Redesigning a nanobody against Csm2

The target is the bacterial CRISPR system protein Csm2: MRQQRGQQVTVNPDEVKQIVRNANYELLVRQAEVWGVELERQGLRMAQIRRVFGEVKRLTMRWEPIRLRMLRPKLAYIASRAGRGGQMLRDILTPGIDAVFDETSDDAEQQQRFKVLADFFEALLAYFYAAERQGGRGQ

The starting nanobody is: QVQLVESGGGLVQPGRSLRLSCAASGYILSDDVVAWYRQAPGKQRELVASIFTFGLTIYADSVKGRFTISRDNGKNTVYLQMNSLKPEDTAVYYCNVIDDDYWGQGTQVTVSS

The site is a helical surface of Csm2, where A123, L125, A126, Y127 and Y129 offer packing among the charged R50, K57, E122 and R133. The nanobody meets it with its three CDR loops and part of its framework. All structures and outcomes here are computed, with none measured. Numbering runs sequentially along each chain rather than by an antibody scheme. Each round makes substitutions in the template, the best nanobody so far.

1. Q: What does T53→V do in CDR2? A: It scores far below the template. T53 hydrogen-bonds to target E122 through both backbone and side chain, while the variant cannot be placed with confidence. Valine is similar in size but has no hydroxyl, which suggests that the side-chain bond matters.

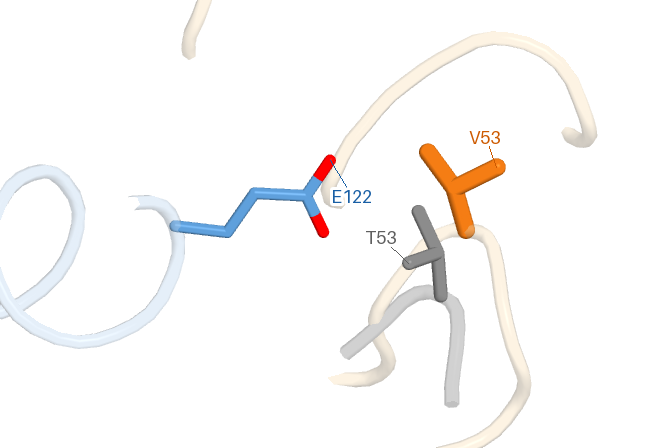
T53→V beside target E122, with the old side chain gray, the new one orange and target residues blue. Dashes in these pictures mark polar contacts in a single prediction; only those that persist from model to model count as bonds in the text.

2. Q: How do F54→K and L56→F fare in CDR2? A: They come out far behind in the prediction. F54 rests against target Y25, D119 and E122, and L56 against target V29. With no reliable pose for the variant, losing one ring cannot be separated from adding another.

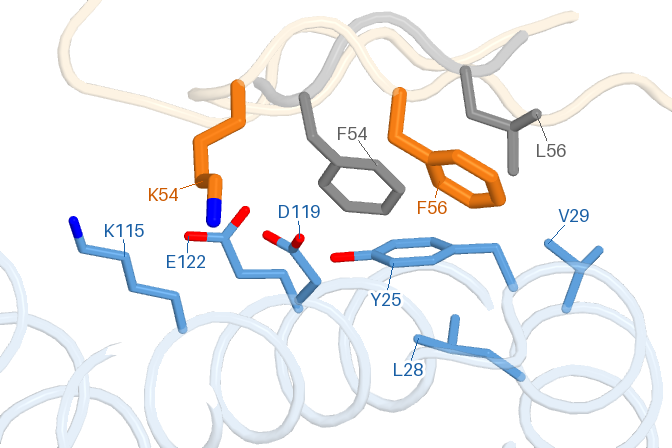
F54→K and L56→F near target Y25, V29, D119 and E122.

3. Q: What about N96→F and D99→Y in CDR3? A: They finish level with the template, which stays. F96 packs against target Y129, which asparagine only grazes. Y99 trades a backbone hydrogen bond to target R50 and a salt bridge to K57 for packing on K57, E122 and L125. Nanobody D101 also loses its salt bridge to target R133, so gains and losses may cancel.

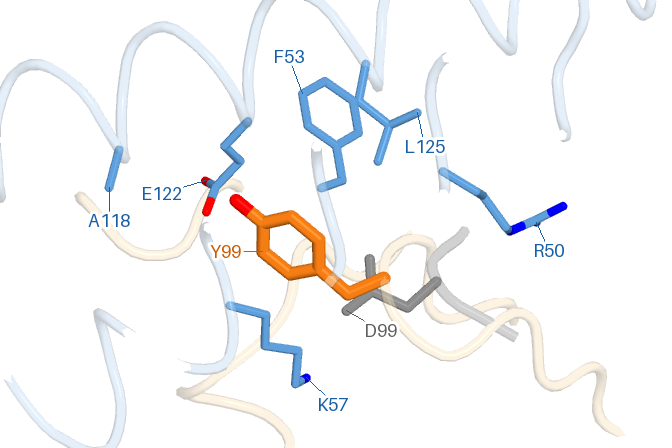
D99→Y among target R50, K57, E122 and L125.

4. Q: What happens with T53→S and F54→Y? A: The pair scores below the template. Serine keeps a hydroxyl that could reach target E122, and tyrosine keeps a ring for target Y25. These are conservative changes, yet the modelled pose is too uncertain to explain the drop.

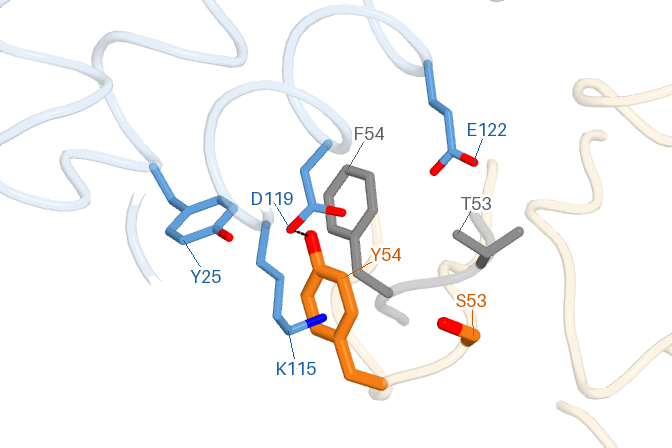
T53→S and F54→Y near target Y25, D119 and E122.

5. Q: And F54→Y alone? A: It also comes out behind, so the previous drop need not involve serine. The added hydroxyl may fit poorly where phenylalanine meets target Y25, D119 and E122, though no dependable pose confirms this.

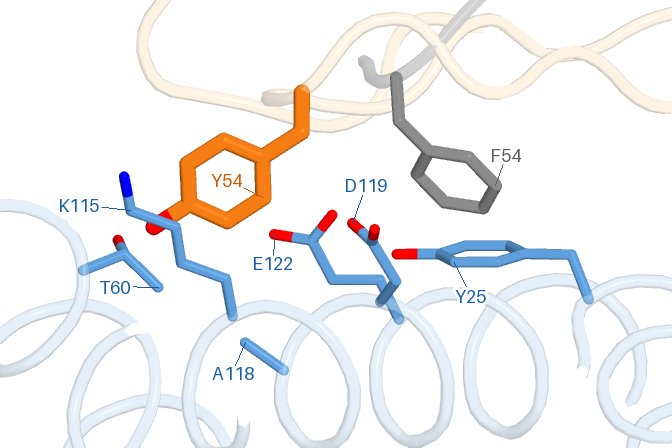
F54→Y with target Y25, K115, D119 and E122.

6. Q: How do D31→W in CDR1 and I98→E in CDR3 compare? A: They score far below the template, without a settled pose. D31 bonds to target K57 through its backbone, while I98 lies against target L125, A126 and Y129. A charge on that hydrophobic patch is plausibly costly, but the bulky tryptophan could contribute too.

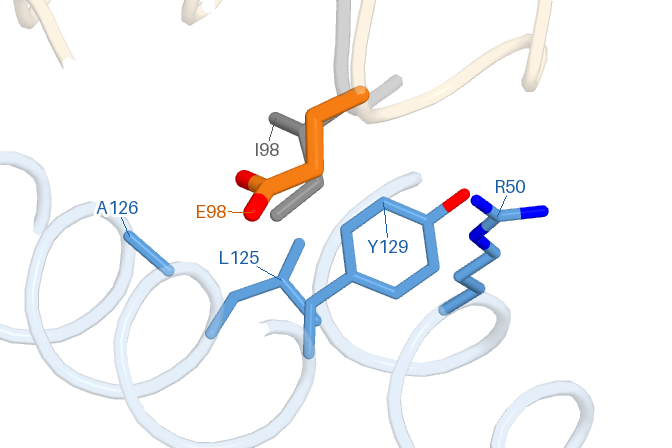
I98→E beside target R50, L125, A126 and Y129.

7. Q: What does D101→L do in CDR3? A: It falls behind in the prediction. D101 hydrogen-bonds to target Y129 and forms a salt bridge with R133. Leucine's side chain can do neither, a likely cause, although the variant's placement is uncertain.

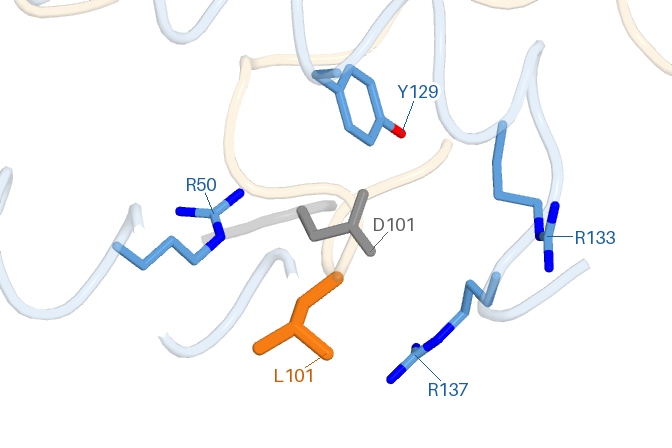
D101→L near target Y129 and R133.

8. Q: What comes of T53→R with I98→F? A: The result is below the template. Both side chains grow, one where threonine bonds to target E122, the other where isoleucine fits against target L125, A126 and Y129. Crowding is possible at either, but there is no trustworthy pose to check.

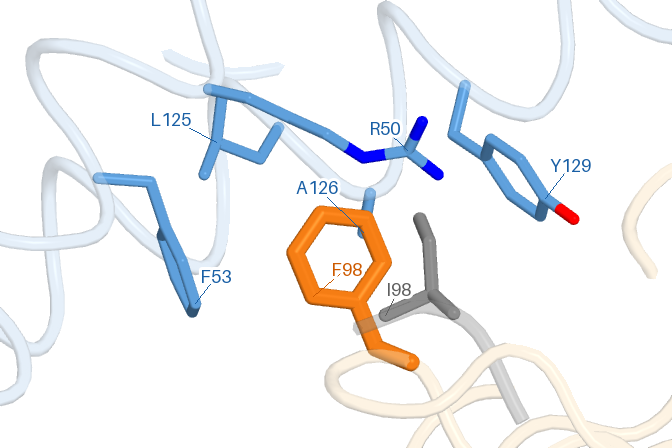
I98→F among target F53, L125, A126 and Y129.

9. Q: How do F52→L in CDR2 and D99→I in CDR3 fare? A: They score far above the template and replace it. L52 keeps the contacts with target E122, A123 and A126. I99 packs against target F53, K57 and L125, while nanobody D32 and D100 take over pairing with K57. Covering hydrophobic surface while keeping that lysine partnered may explain the gain, though neither substitution is tested alone.

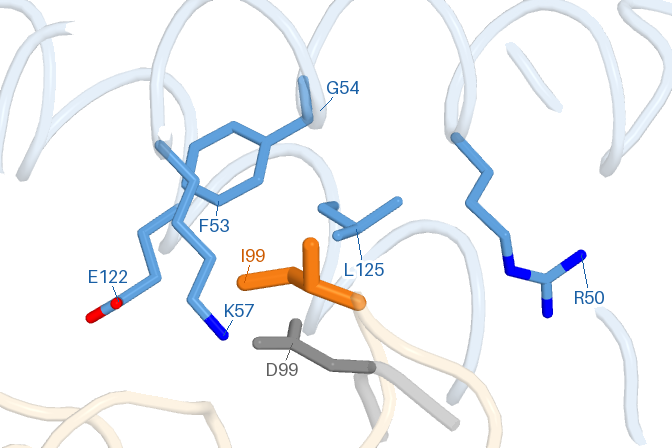
D99→I among target F53, K57 and L125.

10. Q: What about D31→Q with L52→I? A: This pair comes out far behind. Q31 packs against target K57 in place of a backbone hydrogen bond. I52, branching closer to the backbone than leucine, keeps target A123 but loses E122 and A126. Either loss could matter.

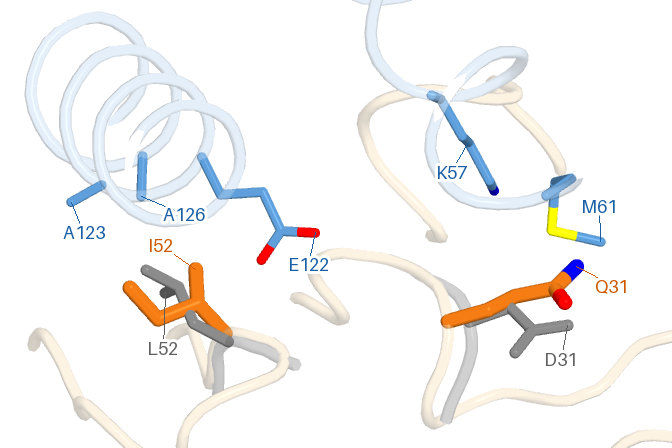
D31→Q and L52→I with target K57, E122, A123 and A126.

11. Q: What follows from I58→S in CDR2 and D101→N in CDR3? A: The design scores far below the template. S58 gains a hydrogen bond to target Y127 but loses isoleucine's contact with A126. N101 bonds to target R133, whereas D101 here only brushes target R50. The pose shifts, breaking the links from nanobody D32 to target K57 and from nanobody I98 to target R50. The new hydrogen bonds apparently do not compensate.

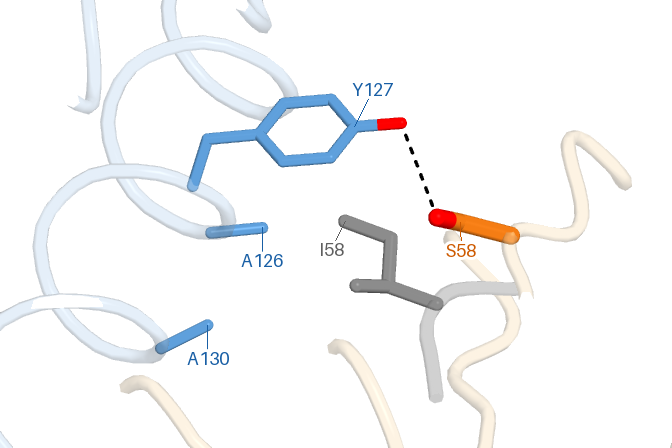
I58→S beside target A126, Y127 and A130.

12. Q: What do D31→Y and D32→W do in CDR1? A: The prediction is about unchanged, and the template stays. Y31 retains the backbone bond to target K57, and W32 lies against target K57 and M61. Both salt bridges to that lysine, from nanobody D32 and D100, disappear, perhaps offsetting the added packing.

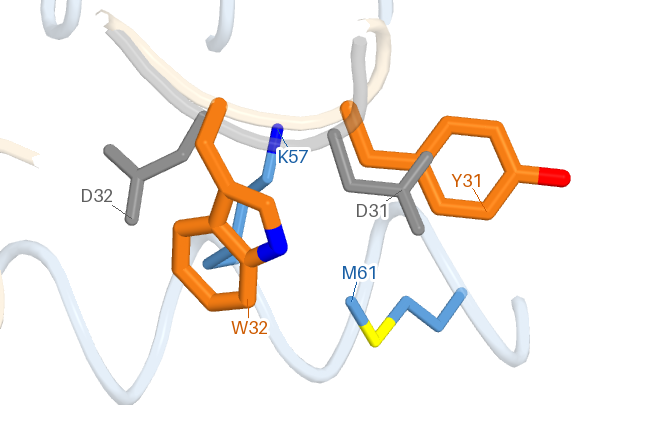
D31→Y and D32→W near target K57 and M61.

13. Q: How do V33→L in CDR1 and I58→L in CDR2 compare? A: They come out ahead and are carried forward. The longer L33 reaches target F53 as well as E122. L58 keeps target Y127 and exchanges A126 for V29 and A123. Broader hydrophobic contact probably helps, but the pose also shifts, so neither can take sole credit.

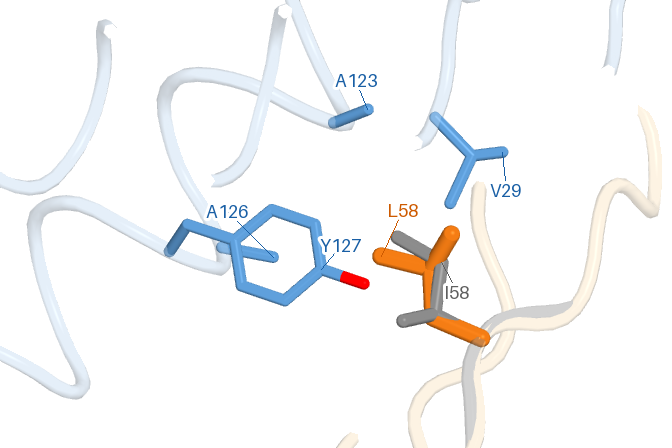
I58→L near target V29, A123 and Y127, with the old binder laid onto the new pose.

14. Q: What does F54→R do? A: It scores above the template and takes its place. In the current pose, F54 touches target T60, K115, A118 and D119. Arginine keeps packing on K115 and D119 and adds a salt bridge to D119, which seems to outweigh the nearby positive charge of K115.

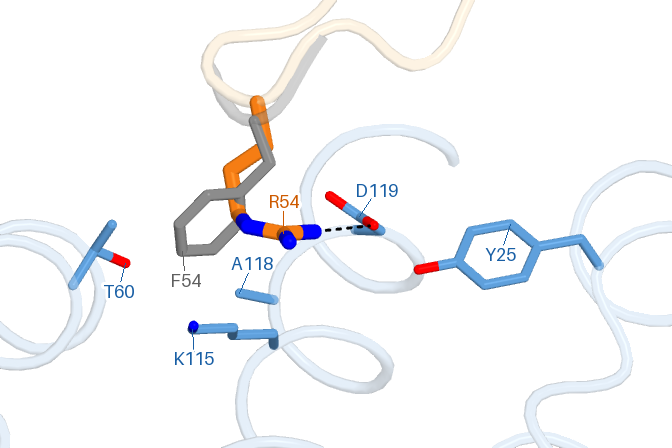
F54→R among target T60, K115, A118 and D119.

15. Q: What about Y59→V in CDR2? A: It roughly ties with the template and is not kept. Y59 only skims target Y127, and valine makes no lasting contact, consistent with a position that contributes little to the interface.

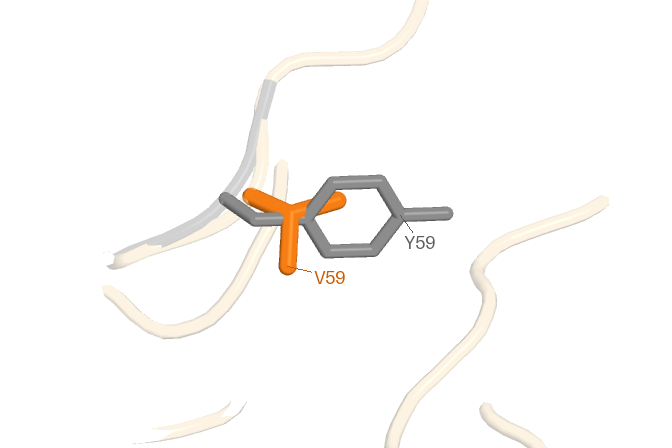
Y59→V, with no target residue close enough to be drawn.

16. Q: How do L33→R and N96→S fare? A: They come out behind. R33 still touches target F53 and E122, but loses L125 and A126 and brings a positive charge near K57. The shorter S96 gives up asparagine's hydrogen bond and packing with target Y129. Both changes plausibly cost something.

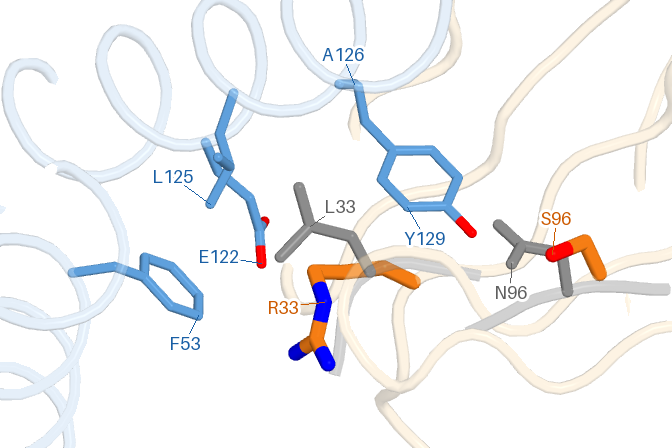
L33→R and N96→S with target F53, E122, L125, A126 and Y129.

17. Q: What does L52→I do alone? A: It scores about the same, so leucine stays. I52 keeps target E122 and swaps A123 for D119. This casts suspicion on D31→Q in round 10, though the template and pose have changed since then.

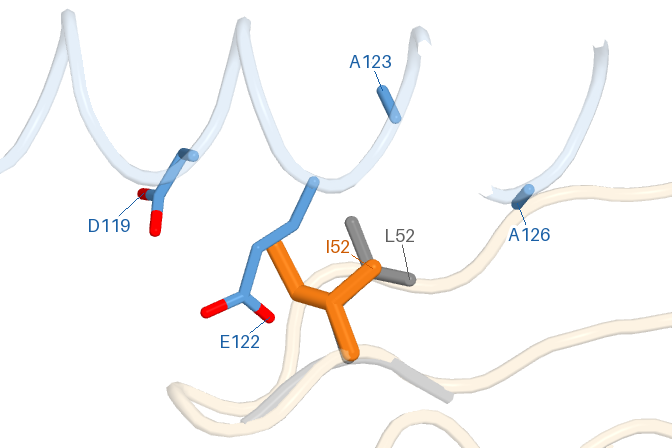
L52→I beside target D119, E122 and A123.

18. Q: What happens with L58→Y and I98→Y? A: They land far below the template. L58 fits against target V29, A123 and Y127, and I98 against target A126 and Y129. The larger rings may not fit over those alanines, but the variant yields no convincing pose to show it.

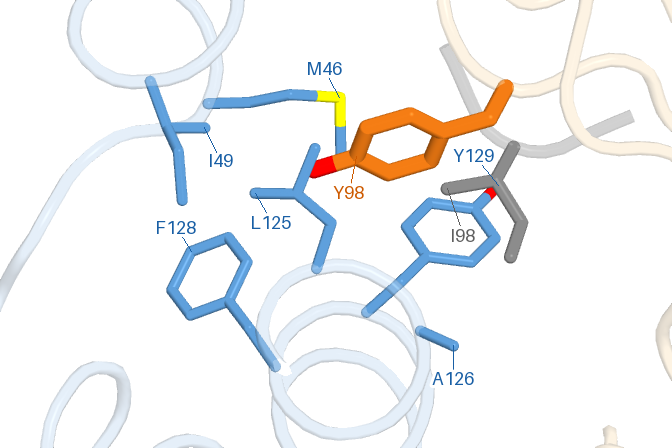
I98→Y among target M46, L125, A126 and Y129.

The best design comes from round 14 and carries V33→L, F52→L, F54→R, I58→L and D99→I. It scores far above the start, with a confidently predicted interface.

Its sequence is: QVQLVESGGGLVQPGRSLRLSCAASGYILSDDLVAWYRQAPGKQRELVASILTRGLTLYADSVKGRFTISRDNGKNTVYLQMNSLKPEDTAVYYCNVIIDDYWGQGTQVTVSS

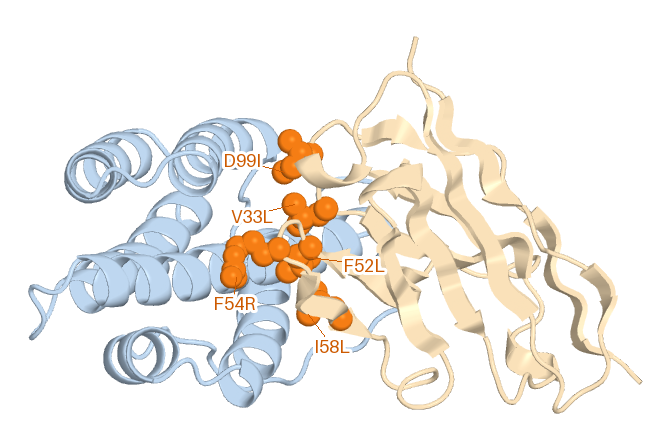
The final complex, with Csm2 pale blue, the nanobody pale orange and side chains that differ from the start as orange spheres.

Against Csm2, the predictions favor a core of medium-sized aliphatic side chains. Nanobody L33 and I99 cover target F53 and L125, nanobody L52 and L58 meet around target A123, and nanobody I98 lies on target A126 and Y129. The four substitutions in this core arrive in pairs, so their individual shares are unknown. Framework Y37, L47 and W103 extend the packing across target Y127, Y129 and A130.

Around that core, the predictions favor matched polar partners: threonine at nanobody position 53 for target E122, arginine at 54 for target D119, asparagine at 96 for target Y129, and aspartate at 101 for target Y129 and R133. They argue against making 53 or 101 hydrophobic and, at least in the starting design, against tyrosine at 54. On the weaker evidence of paired substitutions, they also discourage charge at 33 or 98, aromatic rings at 98, and serine or tyrosine at 58.